Interviewer: The binder covers a largely hydrophobic surface on an oxidoreductase from leotiomyceta, possibly one domain of it: a beta strand with helices on either side.

The target sequence is: MSLPYQKVLLVGATSGIGAALADKLVENGTFVIAAGRRKENLDQFVAKHGNTKAAAAVVDILRLESIPEFAASIIKEHPDLDCVFLNAGV

The starting minibinder is: QSLEELQKRDFLLPYYLDKERNGDEEEWEEQKDVPEEVQEIAKEANGAEALVIEVGGLQFILFFDPN

A model of the two together, with the target as the first chain:
Amino acid sequence: MSLPYQKVLLVGATSGIGAALADKLVENGTFVIAAGRRKENLDQFVAKHGNTKAAAAVVDILRLESIPEFAASIIKEHPDLDCVFLNAGV
Amino acid sequence: QSLEELQKRDFLLPYYLDKERNGDEEEWEEQKDVPEEVQEIAKEANGAEALVIEVGGLQFILFFDPN
Repeated sequence: MSLPYQKVLLVGATSGIGAALADKLVENGTFVIAAGRRKENLDQFVAKHGNTKAAAAVVDILRLESIPEFAASIIKEHPDLDCVFLNAGV
Repeated sequence: QSLEELQKRDFLLPYYLDKERNGDEEEWEEQKDVPEEVQEIAKEANGAEALVIEVGGLQFILFFDPN
């Protein structure tokens, strides 16, 4: 995988395709912010790759009222974000 | 590109990410060319469709089940 992204926010990272994509991105040298509802699965992803290559962000995009605050925190902590993968339909 | 169009779950997050990064700029450029690597991922997701949108220099790759 040769995508031109340095830092990616991956929403829905705890599903099968999202988790596989997250692993592939990290293997390609991309810093991945894995986002989803299940903190335990996100923590496992970070522990697998190390906190210098991955981060976890808990979000429930069905809670529409939480999205503005989530977006603000992501941009504040990761101003170098250059891509978002939205796998939220699962 | 009204807020009503972004009330769907999948578009509200891109709207606020752009707003936080670039202010109230609402220029959305739809990217129709899906990279081959993204197309392969969509095939693995049982035929899920992918849409690429660029807003304010940030790319959004949306995966969704067409029903």

How do they meet?

Designer: All structures and binding outcomes here are computational estimates, and none has been measured. The binder's second strand pairs with the target's through backbone hydrogen bonds to target V84 and L86. Its first helix lies along target L64 to I75, and its second meets target M1, L3, L21 and K24. Each candidate is made from the parent, the best design so far.

Interviewer: Does a candidate with Q to D at position 59 and I to F at position 61 lose affinity?

Designer: No, predicted affinity is preserved, and the parent stays. On the binder's strand, D59 keeps the hydrogen bond to target Y5 and adds packing against it, while F61 touches the same target residues as isoleucine: Y5, C83 and F85.

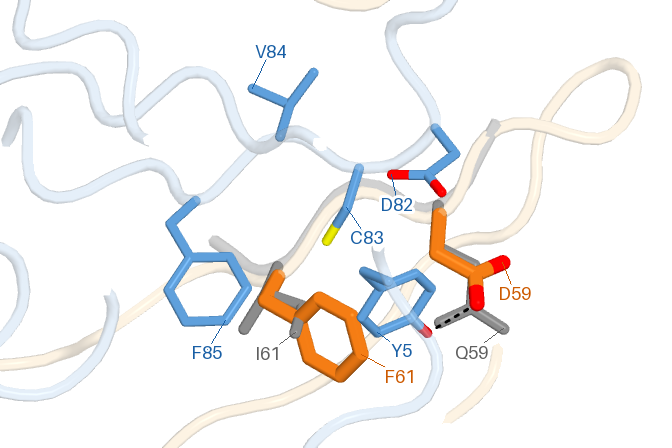
Q to D at position 59 and I to F at position 61 near target Y5, C83 and F85, with old side chains gray, new ones orange and target residues blue. Here and below, any dashes link polar atoms that lie close in one sampled model; the discussion ignores those that don't recur across predictions.

Interviewer: Would D to F at position 10, L to I at position 58 and Q to D at position 59 bind better or worse than the parent?

Designer: Better, as modelled, so this becomes the parent. In the binder's first helix, F10 rests against target A88, which aspartate only grazed. Binder I58 touches less than leucine did, while D59 adds a backbone hydrogen bond to target D82. A ring plausibly suits the nonpolar patch better than a charge, but no mutation is isolated.

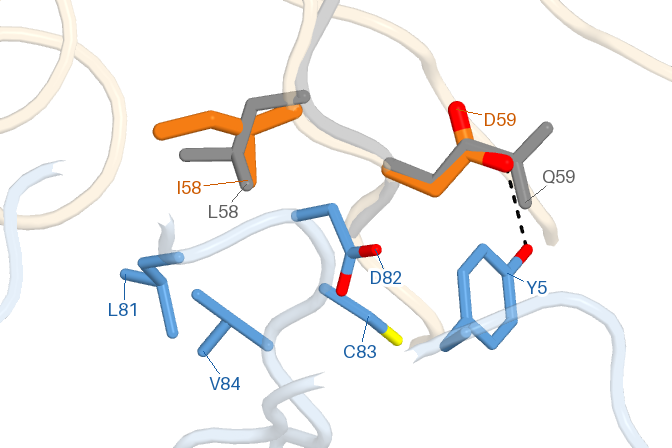
Q to D at position 59 and L to I at position 58, with target Y5 and L81 to V84.

Interviewer: Rate E to R at position 20, R to G at position 21 and E to V at position 37 as positive, negative or null for affinity.

Designer: Negative, the prediction says. Binder position 20 lets go of target A72 and I75, and position 21 loses target I75 and its hydrogen bond to the target L81 backbone. Glycine may also loosen the helix. Binder V37 still reaches target L3, so I suspect the first helix.

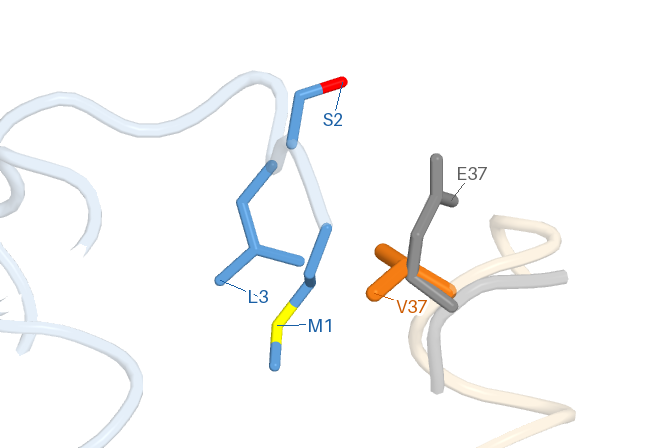
E to V at position 37, with target M1, S2 and L3.

Interviewer: Quick question: do V to I at position 38, A to Y at position 45 and L to I at position 62 improve binding?

Designer: Yes, predicted binding goes up, and all three carry forward. In the binder's second helix, I38 settles against target L3 and F85, where the shorter valine only brushed L3. Binder Y45 and I62 keep their respective target partners, I17 and L86. Fuller hydrophobic packing may explain the gain, though the credit cannot be divided.

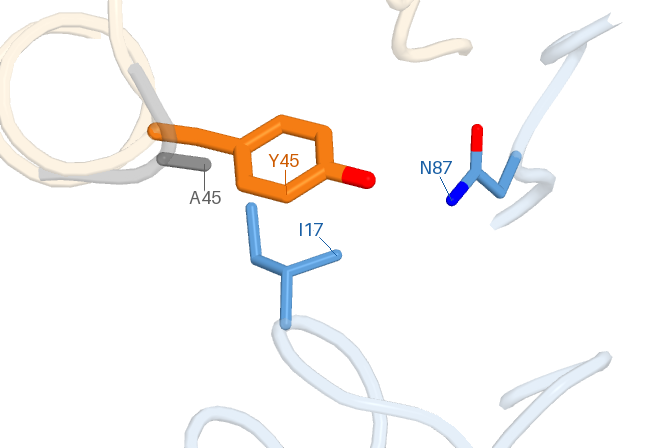
A to Y at position 45, with target I17 and N87.

Interviewer: Is the effect of A to V at position 48 with I to F at position 61 positive, negative or null?

Designer: Positive for computed affinity, giving a new parent. Binder V48, in a loop, reaches target V90, where alanine had no lasting contact. Binder F61 keeps the same partners, and elsewhere binder I41 gains target K24. Since F61 appeared earlier without a gain, valine is the tempting explanation, but the background differs.

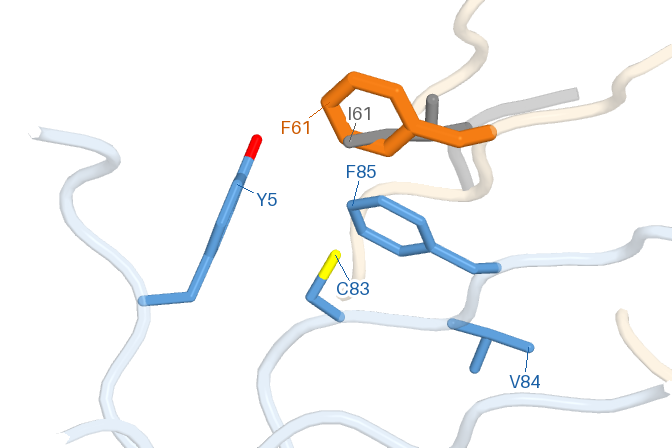
I to F at position 61, with target Y5, C83, V84 and F85.

Interviewer: A sanity check on Y to D at position 16, I to L at position 58 and F to I at position 61: gain, loss or wash?

Designer: A predicted wash, so the parent stays. Binder D16 mostly gives up target P68, L58 spreads across target L81 to V84, and binder I61 keeps the ring's contacts. These strand positions seem to accept either hydrophobic option, although opposing effects could cancel.

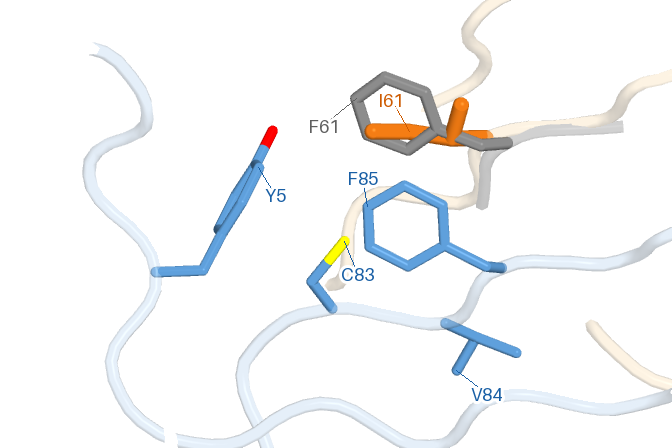
F to I at position 61, with target Y5, C83, V84 and F85.

Interviewer: Is affinity lost with P to A at position 35, D to A at position 59 and D to E at position 65?

Designer: Yes, predicted affinity falls sharply. Binder A35 loses proline's loop contact with target L3. Binder A59 preserves the strand pairing, but its methyl cannot hydrogen bond to target Y5, and binder E65 stays peripheral. Either lost contact could matter, as could proline's rigidity.

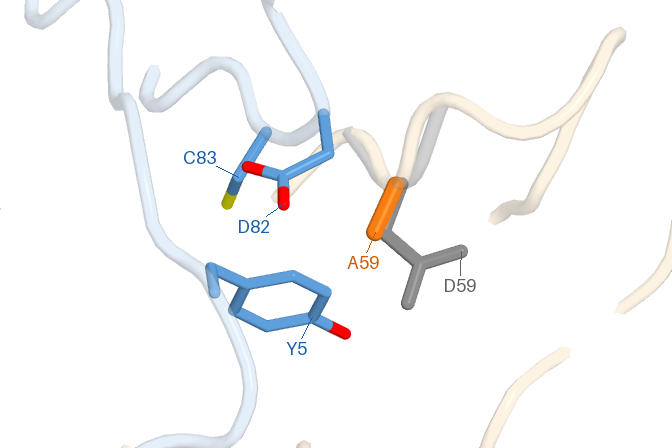
D to A at position 59, with target Y5, D82 and C83.

Interviewer: Would F to N at position 10, Y to N at position 16 and D to Q at position 59 bind better or worse?

Designer: Worse than the parent, by prediction. Binder F10 lay against target I61, L86 and A88, whereas the small, polar asparagine only skims L86. Binder N16 and Q59 keep their contacts, which points toward the missing ring at position 10.

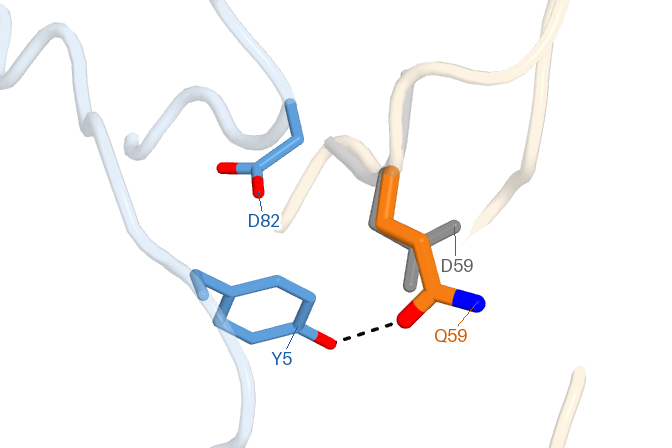
D to Q at position 59, with target Y5 and D82.

Interviewer: How would you rate P to A at position 14 with W to L at position 28?

Designer: Positive for expected affinity, and both are kept. Neither new side chain holds a target contact, so direct contacts don't explain it. Removing proline may let the first helix settle: binder L6 now meets target A88, and binder R9 touches target I67 and hydrogen bonds to the target I61 backbone. The loop mutation at position 28 could also contribute.

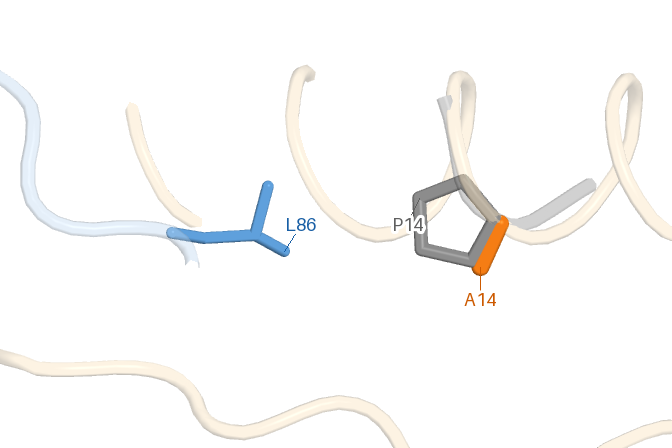
P to A at position 14, with target L86.

Interviewer: Briefly, do L to I at position 6, Y to L at position 16 and K to D at position 32 make it bind better?

Designer: No, it is predicted to bind far worse. Binder I6 slips away from target A88, and its beta branching may suit a helix less well. Yet binder L16 keeps target P68 and adds I67, and position 32 has no stable contact either way. The contacts hardly explain so large a drop.

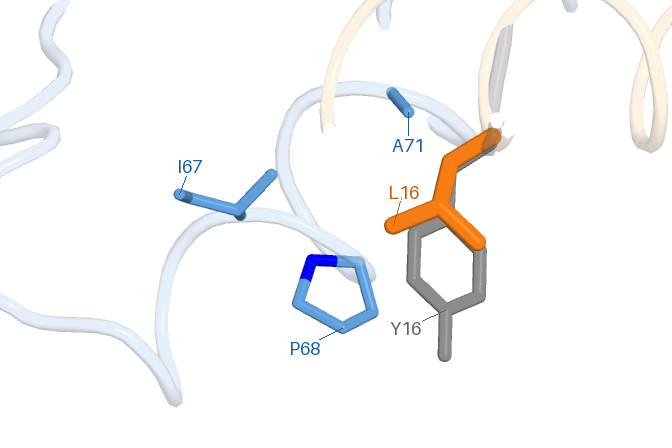
Y to L at position 16, with target I67, P68 and A71.

Interviewer: Take L to I at position 17, I to R at position 41 and D to N at position 65. Is the effect positive, negative or null?

Designer: Strongly negative for modelled affinity. Binder I41 nestled against target I17, L21 and K24, and arginine holds none of them, perhaps because its charge suits that greasy patch poorly. Binder I17 also loses target I74, while binder N65 remains at the fringe.

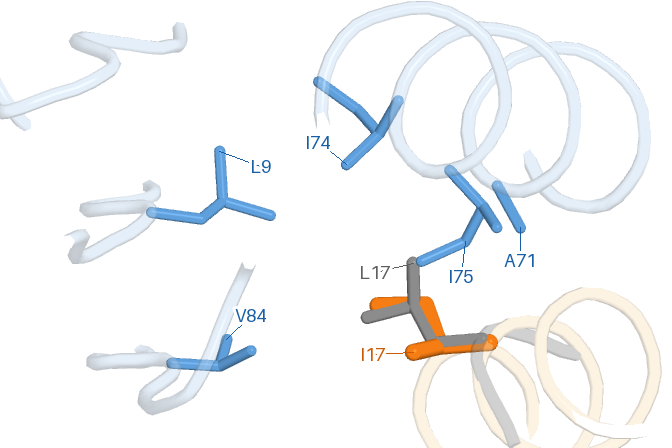
L to I at position 17, with target A71, I74 and I75.

Interviewer: Check Y to I at position 16, L to Y at position 17 and F to Y at position 60: gain, loss or wash?

Designer: A large predicted loss. Binder L17 fitted among target A71, I74 and I75, and tyrosine finds no steady seat there, possibly being too bulky. Binder I16 loses target P68, and binder L6 and R9 shed contacts too, suggesting the helix shifts. Binder Y60 still lies on target V84.

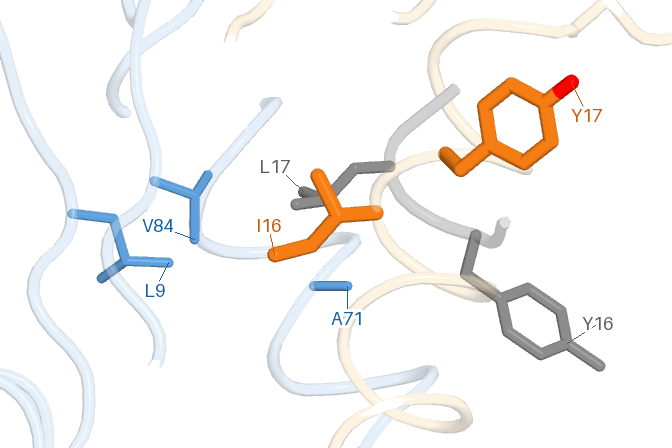
L to Y at position 17 and Y to I at position 16, with target L9, A71 and V84 and the old binder laid onto the new pose.

Interviewer: Does the candidate with E to S at position 37, D to L at position 59 and F to L at position 64 lose affinity?

Designer: Yes, a great deal, as computed. Binder S37 lacks glutamate's hydrogen bonds to target S2, probably for want of reach. Binder L59 loses the hydrogen bonds to target Y5 and the D82 backbone. Position 64 is marginal before and after, so the polar losses are the likelier cause.

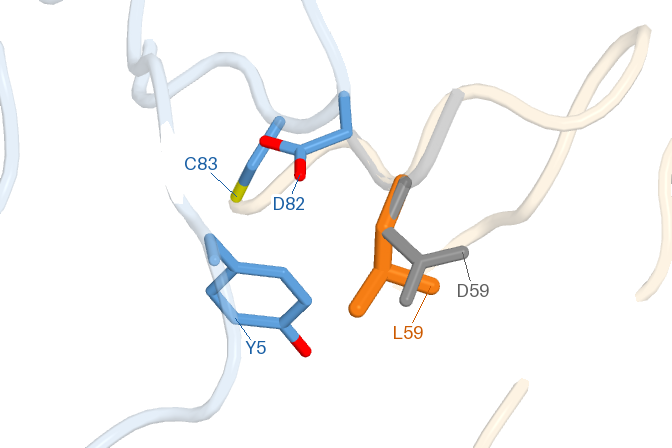
D to L at position 59, with target Y5, D82 and C83.

Interviewer: Better or worse with I to R at position 38 and A to V at position 42?

Designer: Far worse in predicted binding. Binder R38 trades packing against target L3 and F85 for a hydrogen bond to Y5, and binder E37 loses its bonds to target S2. Binder V42 makes no lasting contact. The new polar bond apparently cannot replace the hydrophobic fit, though valine may also strain the helix.

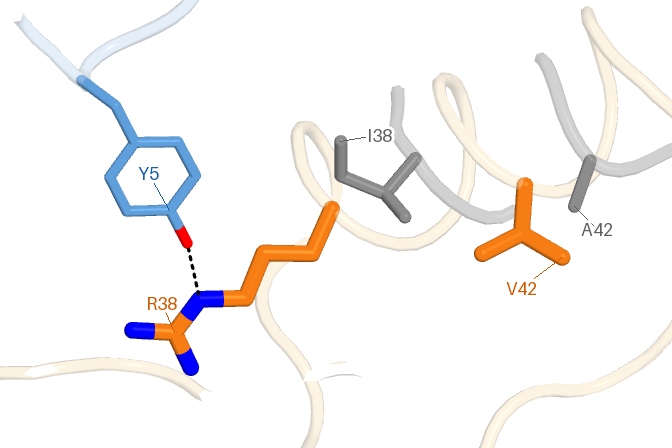
I to R at position 38 and A to V at position 42, with target Y5 and the old binder laid onto the new pose.

Interviewer: Rate I to R at position 41 with D to N at position 65.

Designer: Strongly negative for predicted affinity. Arginine again abandons target I17, L21 and K24, so this pair does harm without any mutation at position 17. Binder position 65 scarcely meets the target in either form, making arginine the main suspect, although it never appears alone.

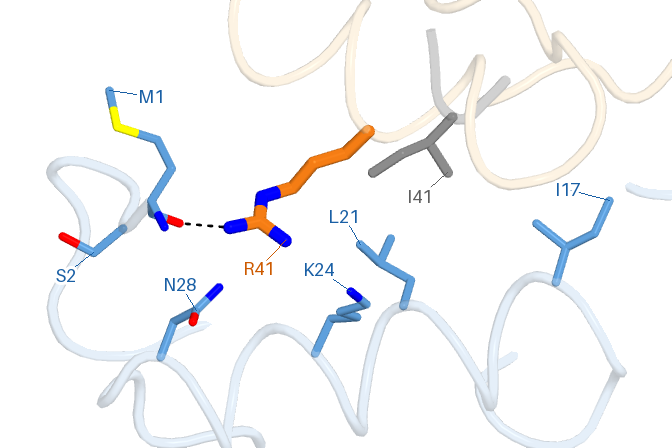
I to R at position 41, with target I17, L21 and K24.

Interviewer: Quick question: do L to M at position 17, E to F at position 37 and D to F at position 59 improve binding?

Designer: No, modelled binding is far worse. Binder M17 keeps leucine's partners and adds target L81. Both new rings lean on target Y5, but the hydrogen bonds to target S2 and Y5 disappear. Extra hydrophobic surface seems a poor exchange for them.

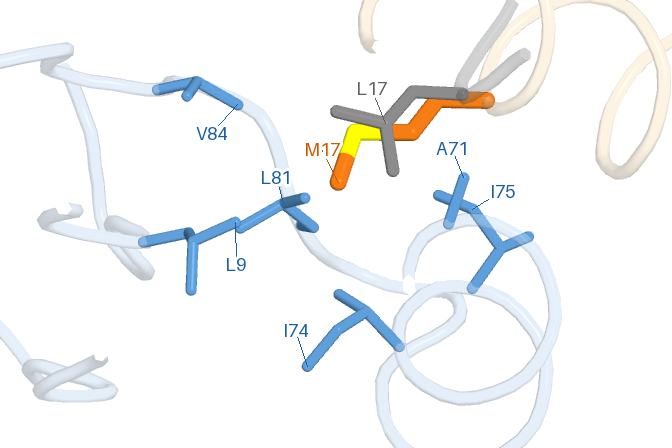
L to M at position 17, with target A71, I74, I75 and L81.

Interviewer: Which design comes out best overall?

Designer: The parent formed by adding P to A at position 14 and W to L at position 28. It also carries binder F10, I38, Y45, V48, I58, D59, F61 and I62. It is predicted to bind far better than the start, with a confidently modelled interface.

Its sequence is: QSLEELQKRFFLLAYYLDKERNGDEEELEEQKDVPEEIQEIAKEYNGVEALVIEVGGIDFFIFFDPN

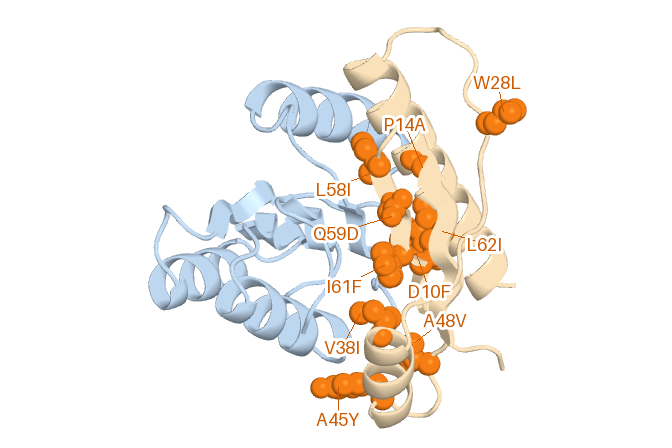
The whole final complex, with the target pale blue, the binder pale orange and side chains that differ from the start as orange spheres.

Interviewer: What does this target want from a binder?

Designer: The predictions favor a strand paired with target D82, V84 and L86, carrying hydrophobic side chains at binder positions 58, 60, 61 and 63. Either I or F seems acceptable at 61. On the first helix, they favor a ring at 10, leucines at 6 and 17, and E20 and R21 beside target I75, with the arginine bonding to target backbone. On the second, they favor isoleucine at 38 against target L3 and F85, and at 41 against target I17 and L21.

They also favor hydrogen bonding side chains near the target's N terminus: E at 37 for target S2, and D or perhaps Q at 59 for target Y5. They disfavor removing those bonds, putting arginine at 38 or 41 or tyrosine at 17, and possibly keeping proline at 14. Because the mutations come in groups, each single-position preference remains an inference.